# Nanobody variants against a Listeria BIG2 domain-containing protein

The target is a BIG2 domain-containing protein from Listeria.

Target sequence: MRNPAPEPSSVTVDNVTKSVEVGSTVNITATVEPPESDQAVTFSTSDTSIATVSGAGVVTGVATGTATITIASKVKSTIKADVTITVTDSE

Starting nanobody, numbered sequentially along the chain: QWQLVESGGGLVQAGGSLRLSCTASGFTLRGSLSGWYRQTAGNEREWVAFILIDDGIEYADSVKGRFTISRDNAKNTVYLQMNSLKPEDTAVYYCAARGRSRGRLSWGQGTPVTVSS

Folding the sequences together gives this model.
């Protein structure tokens, strides 16, 4: 007997700020609360010329600056969290 | 002069393939961030694929498994092999690479790709 999954109530991220060098990556780990709810999320960036993000939460630093990565529940997109990415110059 | 020059775009049927090329002059792609973005009318440029400074490769989810990025260091050229093309892949494709020593992206002129259903 399968119970219906509870509706997502929040998205929790490992850190609300992260730093990455140009040409390198950093990961975002996100969990949808409650844990019994659908865990599918989307990732989006405020500026792909500063930082990009994959569907697995892998952030690539593209150019110096800051960008916001938004993690939203696929089943209820108003349930979301933001991570601020600071991209620093590398040599 | 520092330049990126793309080629290989065109019209193709859904399910088909194209190979885009981007040759850099004035700097070396090896050891640099390089890759591809694309843009549809009225939308922001979106990333497609990168070769990272450690030669790691990242793909956008929408192209993973269908597109392959590679680099020929002797020709200073980065490629995008696009297979199993869909109408939603229709866009102007831009080569992008980190310029000289600063890590800023520089852009090519773009090469249009149209995938018809």
């Amino acid at each position: 007997m399968r119970n219906p999954a509870p509706e997502p109530s929040s998205v929790t991220v490992d850190n609300v700020t992260k730093s990455v060098e140009v040409g390198s990556t950093v990961n975002i780990t996100a969990t949808v609360e409650p844990p019994e709810s659908d865990q599918a999320v989307t990732f989006s960036t405020s500026d792909t010329s500063i930082a990009t993000v994959s569907g697995a939460g892998v952030v690539t630093g593209v150019a110096t600056g800051t960008a916001t990565i938004t993690i939203a529940s696929k089943v209820k997109s108003t349930i979301k969290a933001d991570v601020t990415i600071t991209v620093t110059d590398s040599e | 002069q520092w330049q990126l020059v793309e080629s290989g775009g065109g019209l193709v049927q859904a399910g088909g393939s194209l190979r885009l090329s981007c040759t850099a002059s004035g700097f070396t792609l090896r050891g640099s961030l390089s890759g591809w973005y694309r843009q549809t009318a009225g939308n922001e440029r979106e990333w497609v694929a990168f070769i990272l400074i450690d030669d790691g490769i990242e793909y956008a989810d929408s192209v993973k498994g269908r597109f392959t990025i590679s680099r020929d260091n002797a020709k200073n050229t980065v490629y995008l092999q696009m297979n199993s093309l869909k109408p939603e892949d229709t866009a102007v494709y831009y080569c992008a690479a980190r310029g000289r020593s600063r890590g800023r992206l520089s852009w090519g002129q773009g090469t249009p790709v149209t995938v018809s259903s």

Every structure and outcome here comes from a prediction model, and no binding has been measured.

## 1. E58Y

E58Y, in the binder's CDR2, is predicted to be damaging relative to the starting design, our first template. The glutamate lies against target strand residues T25 and V58. With tyrosine the model cannot place the nanobody reliably, so there are no new contacts to interpret.

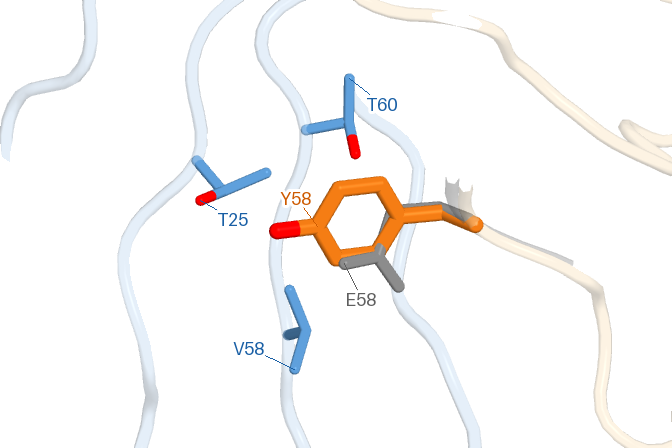
E58Y laid onto the template's pose, with the old side chain in gray, the new one in orange and target T25, V58 and T60 in blue. Here and below, any dashes link polar atoms that lie close in one sampled model; the discussion ignores those that don't recur across predictions.

## 2. I53L/E58L

Computed binding goes down with the CDR2 pair I53L/E58L. Binder I53 rests on target G23, their backbones joined by a hydrogen bond. The mutations move the side-chain branch at 53 and remove the charge beside target T25 and V58, but the resulting pose is too uncertain to show which matters.

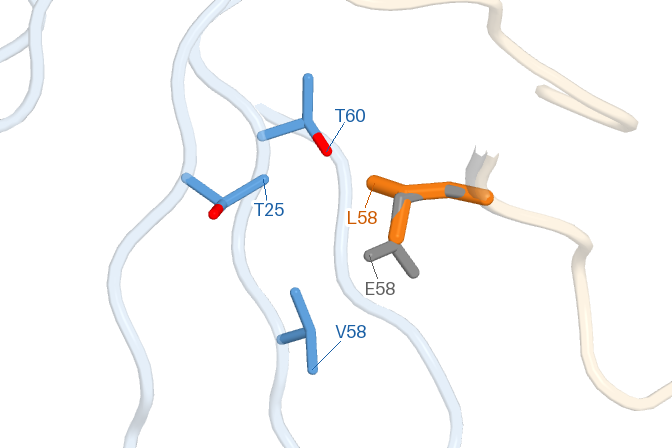
E58L laid onto the template's pose, beside target T25, V58 and T60.

## 3. L33I/G103N

L33I/G103N is a poorer predicted binder. In the template, CDR1 residue L33 sits against target G23 and V62, while G103 in CDR3 grazes target A63 and D89. The variant has no dependable pose, and either the reshaped hydrophobic side chain or the loss of glycine's flexibility could be responsible.

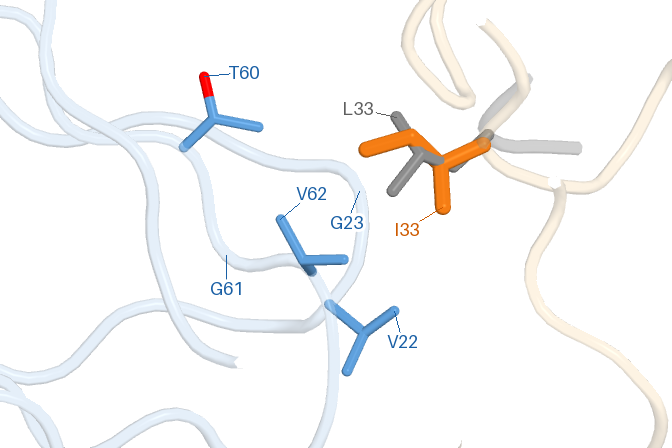
L33I among target V22, G23, T60, G61 and V62.

## 4. F50Y/E58V

F50Y/E58V, both in CDR2, lowers computed binding. Binder F50 covers target T52, T60 and V62, and tyrosine adds a hydroxyl that may be hard to accommodate there. The model settles on no clear arrangement, and valine's loss of reach and charge at 58 is an equally possible cause.

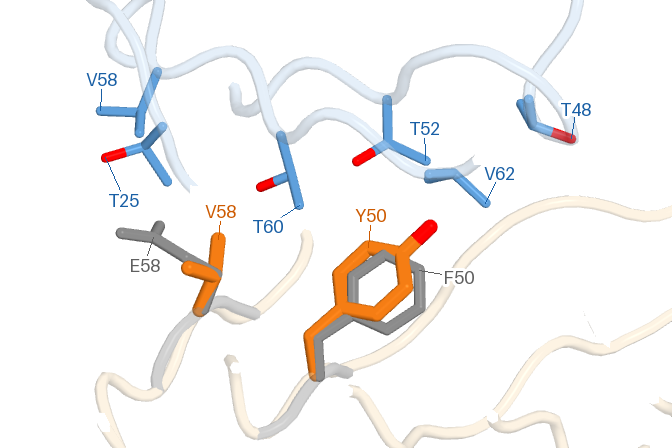
F50Y/E58V laid onto the template's pose, near target T25, T52, V58, T60 and V62.

## 5. F50D

F50D is predicted to be severely damaging. The ring that covered target T52, T60 and V62 gives way to a short carboxylate, and the nanobody's placement becomes unreliable. Those threonines and the valine offer methyl groups but no countercharge, so burying an aspartate there is probably costly.

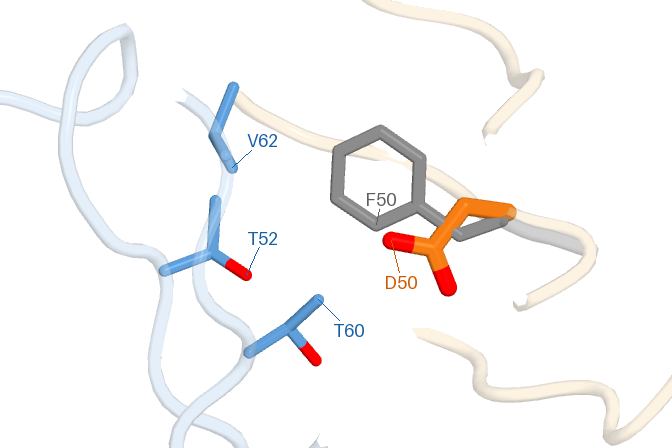
F50D laid onto the template's pose, facing target T52, T60 and V62.

## 6. F50L/Y59F

With F50L/Y59F computed binding goes up sharply, and this design becomes the template. Binder L50 keeps the contacts with target T52 and T60 but lets go of V62. Also in CDR2, Y59 only brushed target S54, and F59 has no consistent partner.

Elsewhere, binder W47 trades target S54 for T48, binder L52 reaches target T60, and binder G103 forms a hydrogen bond between its backbone and that of target T64. Binder D61 loses its packing against target G55. A smaller hydrophobic residue at 50 may let the nanobody seat differently, though this design alone cannot separate the two mutations.

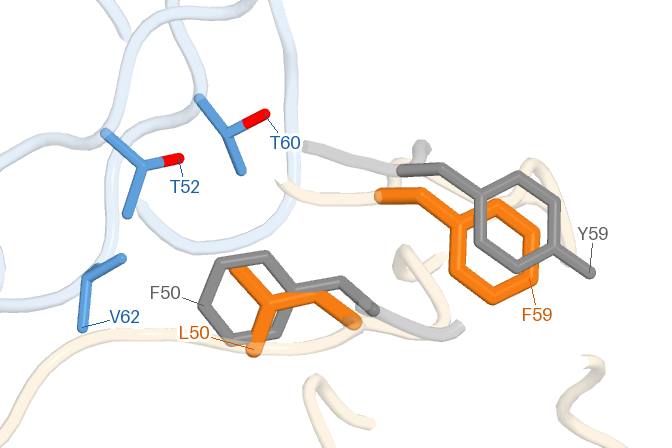
F50L/Y59F with target T52, T60 and V62.

## 7. L50F

The reversion L50F, with F59 retained, gives a far poorer predicted binder. Leucine's defined fit against target T52 and T60 is replaced by an uncertain pose. This isolates position 50: F59 cannot sustain the gain without the leucine, whose size and shape presumably suit these strands better than a rigid ring.

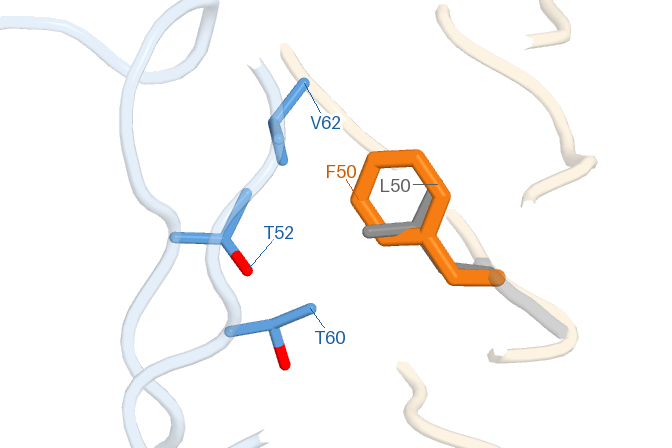
L50F laid onto the template's pose, over target T52, T60 and V62.

## 8. I53L/R104Y

Computed binding falls steeply with I53L/R104Y. Binder L53 preserves the packing and backbone hydrogen bond with target G23, and CDR3 position 104 only skims target A63 as either residue.

The differences lie elsewhere. Binder R102 stops lying against target D89 and E91, and binder E58 leaves target V58, while binder R98 and L105 pick up target A63 and S49, respectively. A shifted CDR3 with less positive charge may suit the target's acidic tail less well.

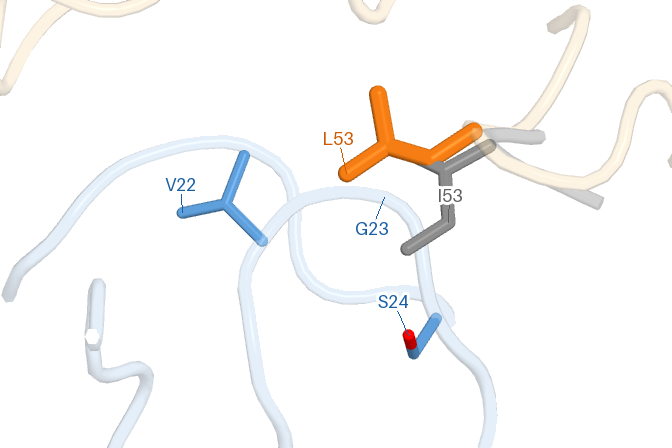
I53L beside target V22, G23 and S24.

## 9. L52A/R102Y

L52A/R102Y is predicted to be strongly damaging. In CDR2, L52 spans target G23 and T60, whereas alanine hardly reaches G23 and T25. In CDR3, R102 hydrogen bonds to the backbone of target D89 and E91, whereas tyrosine leans on S90 and E91 without those bonds. Binder R45 also loses its backbone hydrogen bond to target T48. Both mutations remove interactions, so both may contribute.

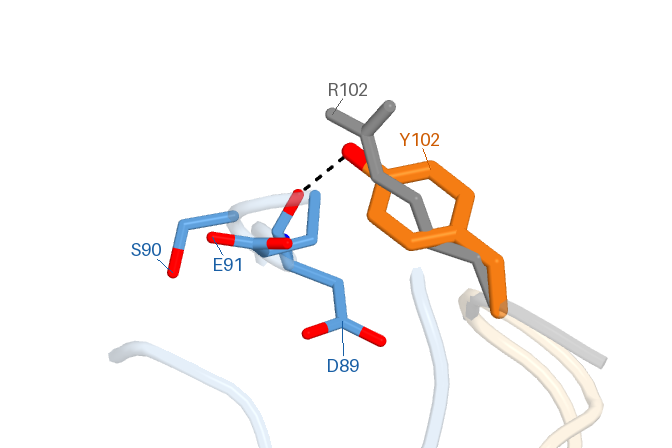
R102Y beside target D89, S90 and E91.

## 10. I53R/G103R

I53R/G103R brings computed binding down. Binder R53 keeps its hold on target G23 and adds a hydrogen bond to the V22 backbone and salt bridges to D89 and E91. However, binder R103 lacks glycine's backbone hydrogen bonds to target T64 and D89, and neighbouring R102 loses its packing along the target's tail. The CDR3 losses seem to outweigh the new charge pairs.

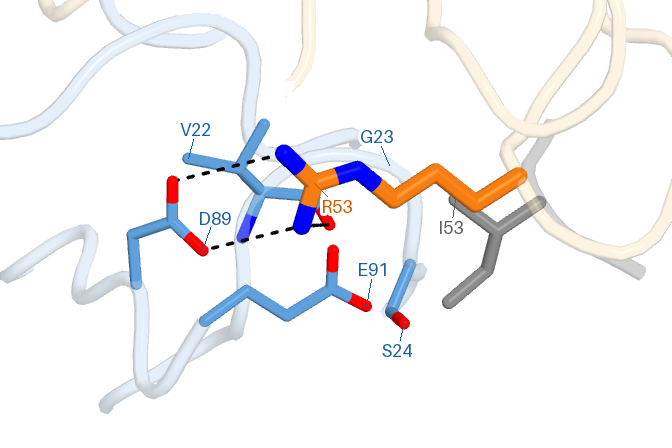
I53R with target V22, G23, S24, D89 and E91.

## 11. L50Q

L50Q is a much poorer predicted binder. Glutamine is close to leucine in size but puts a polar amide where leucine met target T52 and T60, and the complex is no longer well defined. Taken with aspartate and phenylalanine, this suggests the site needs both modest size and a nonpolar surface.

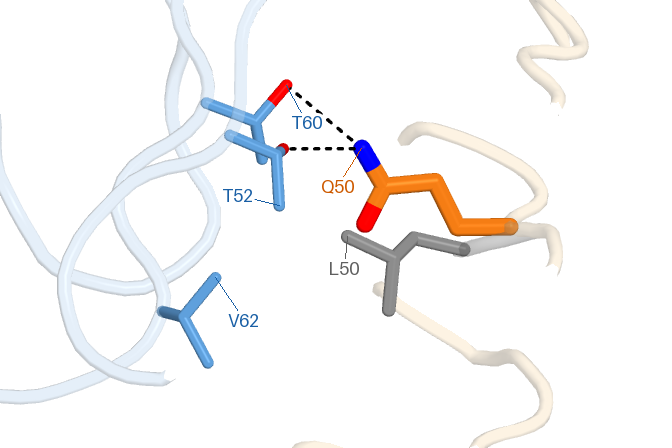
L50Q facing target T52, T60 and V62.

## 12. T28S/G103R

Computed binding drops sharply with T28S/G103R. CDR1 position 28 makes no lasting contact before or after. Binder R103 again forfeits the backbone hydrogen bonds to target T64 and D89, and binder R102 again comes away from target D89 and E91. G103R is the likelier cause, although it is not tested alone.

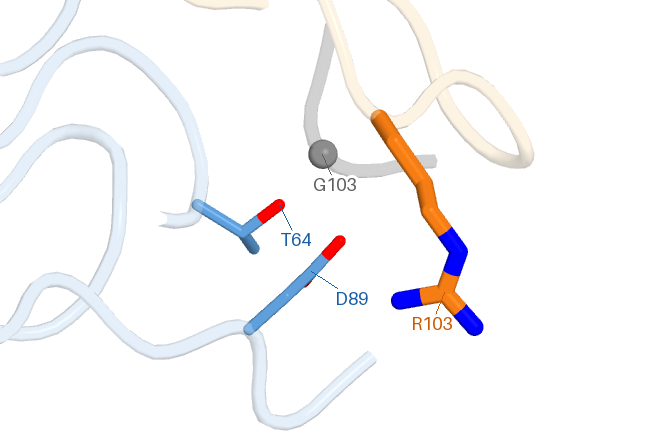
G103R near target T64 and D89.

## 13. G103H/L105I

The CDR3 pair G103H/L105I is predicted to be damaging. Binder I105 keeps leucine's contact with target V62 and adds S49. Histidine at 103 behaves like arginine, just grazing target A63 and T64 without the backbone hydrogen bonds, while binder R102 loses its packing against the tail. Bulk at 103 appears to hinder the loop's close approach.

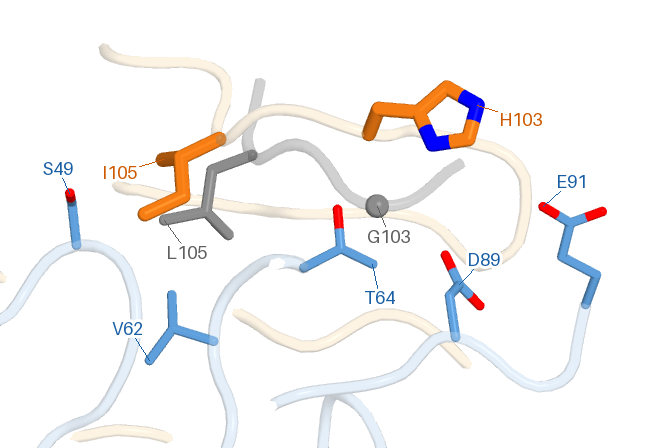
G103H/L105I with target S49, V62, T64, D89 and E91.

## 14. L33F/R102F

L33F/R102F gives a far poorer predicted binder. A ring at binder position 33 may crowd target G23 and V62, and a phenylalanine side chain at 102 cannot donate hydrogen bonds to the backbone of target D89 and E91. Without a trustworthy pose for the variant, both explanations remain conjecture.

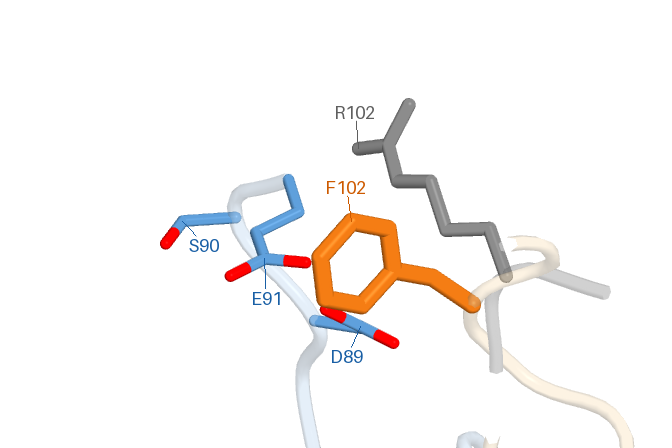
R102F laid onto the template's pose, beside target D89, S90 and E91.

## 15. R102Y/L105V

R102Y/L105V is predicted to be heavily damaging. Binder Y102 finds no stable partner in place of target D89 and E91, and the shorter V105 makes only glancing contact with target V62 and A63. Binder G103 also loses a backbone hydrogen bond to target T64, suggesting that this whole stretch of CDR3 loosens.

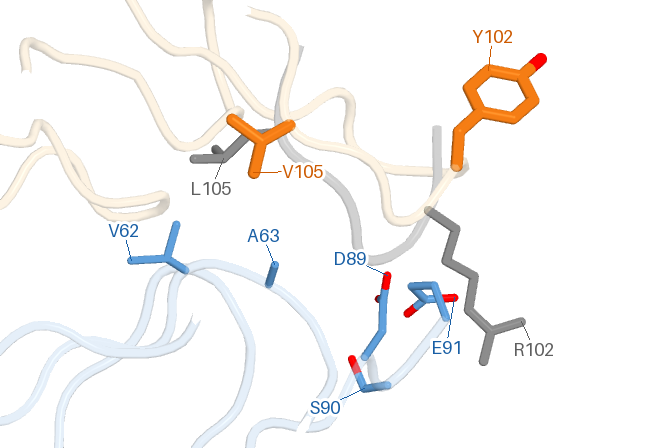
R102Y/L105V with target V62, A63, D89, S90 and E91.

## 16. R98Y

R98Y, in CDR3, is predicted to be advantageous and joins F50L/Y59F in the template. The arginine touched target V22 and E91 and formed salt bridges with D89 and E91. Tyrosine lies against target V22, A63 and D89 and hydrogen bonds to D89.

Binder R100 now settles against target D89 and E91, forming a salt bridge with D89. Binder R102 gives up its packing there, and binder E58 leaves target V58. The ring probably suits the small hydrophobic patch while another arginine takes over the charge pairing.

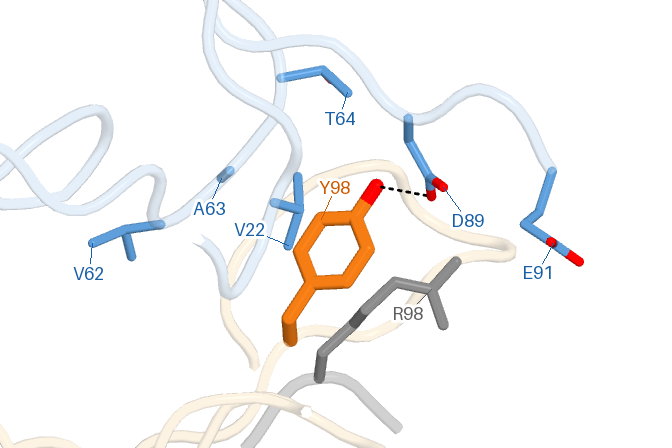
R98Y among target V22, V62, A63, T64, D89 and E91.

## 17. L33N

Computed binding goes down a long way with L33N. The asparagine hydrogen bonds to the backbone of target G61 and V62 but loses leucine's packing against G23 and V62. Backbone hydrogen bonds from binder R45 to target T48 and from binder I53 to target G23 also disappear. Leucine's hydrophobic fit thus seems to help align the wider interface.

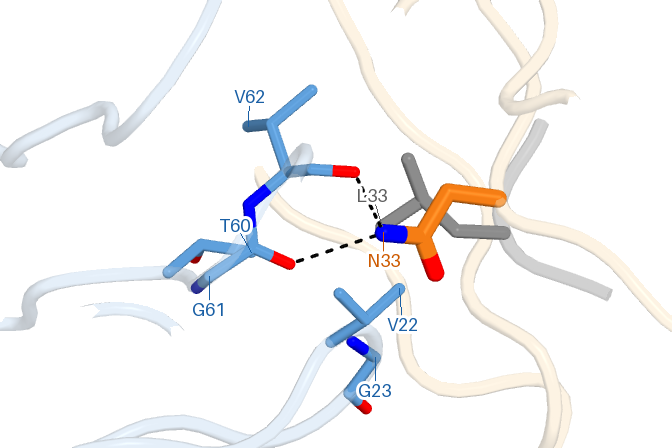
L33N among target V22, G23, T60, G61 and V62.

## 18. L52N/G103N

L52N/G103N is a poorer predicted binder than the template. Binder N52 stays on target G23 but loses T60, while binder E58 regains target V58. Binder N103 retains the backbone hydrogen bond to target T64, so that bond does not strictly require glycine. The contacts point toward lost hydrophobic packing at 52, though the mutations are not separated.

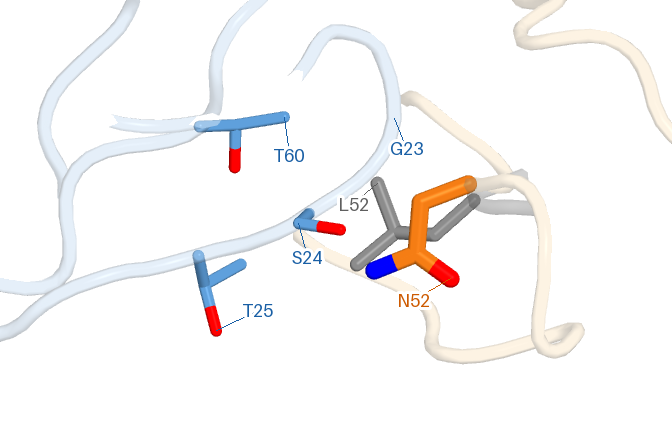
L52N beside target G23, S24, T25 and T60.

## 19. F59Y

The reversion F59Y is predicted to be tolerated, with computed binding about unchanged, and the template keeps F59. Neither ring engages the target consistently, and binder L105 loses its contact with target V62 at no evident cost. This supports F50L as the source of the gain in design 6.

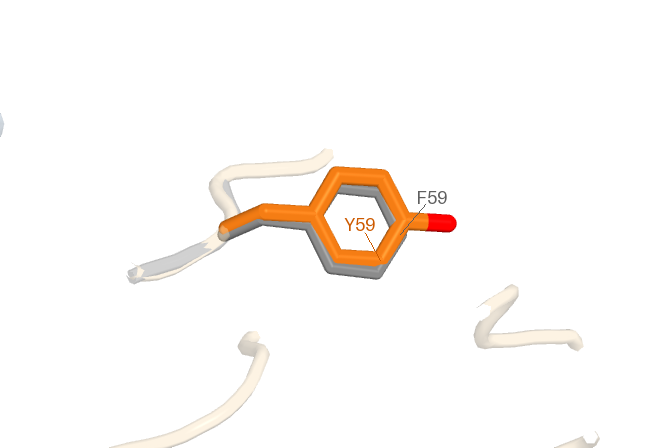
F59Y, with no target residue close enough to be drawn.

## The best design and what the target wants

The best design is F50L/Y59F/R98Y, from design 16. It is a far better predicted binder than the starting nanobody, and its interface is modelled with confidence.

Final sequence: QWQLVESGGGLVQAGGSLRLSCTASGFTLRGSLSGWYRQTAGNEREWVALILIDDGIEFADSVKGRFTISRDNAKNTVYLQMNSLKPEDTAVYYCAAYGRSRGRLSWGQGTPVTVSS

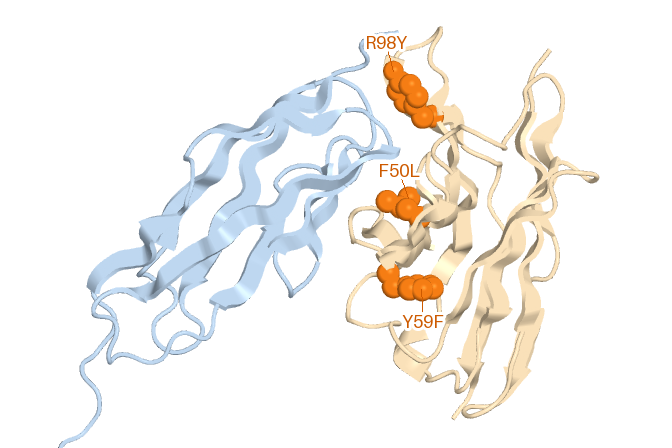
The whole final complex, with the target in pale blue, the binder in pale orange and the side chains changed by F50L/Y59F/R98Y as orange spheres.

The predictions favor medium-sized aliphatic side chains across the middle of the interface. Binder L50 covers target T52 and T60, and binder L33 covers target G23 and V62. Single mutations support both choices. Binder L52, on target G23 and T60, and binder L105, on target S49 and V62, extend this surface, though their evidence comes from paired mutations.

Hydrogen bonds involving backbone atoms surround it, linking binder I53 to target G23 and binder G103 to target T64. In the framework, which is never varied here, Y37 and R45 bond to target T48, D61 bonds to target G55, and W47 rests against target T48 and T52.

Near the target's acidic tail, the predictions favor a binder tyrosine at 98 to cover target V22 and A63 and bond to D89, with a CDR3 arginine, here R100, supplying the countercharge. They disfavor aromatic, polar or charged replacements at binder position 50 and asparagine at 33. Less certainly, they argue against a small or polar residue at 52, bulk at 103, aromatics at 102 and replacing E58. Extra hydrogen bonds or salt bridges do not by themselves raise computed binding when existing packing and backbone pairing are lost.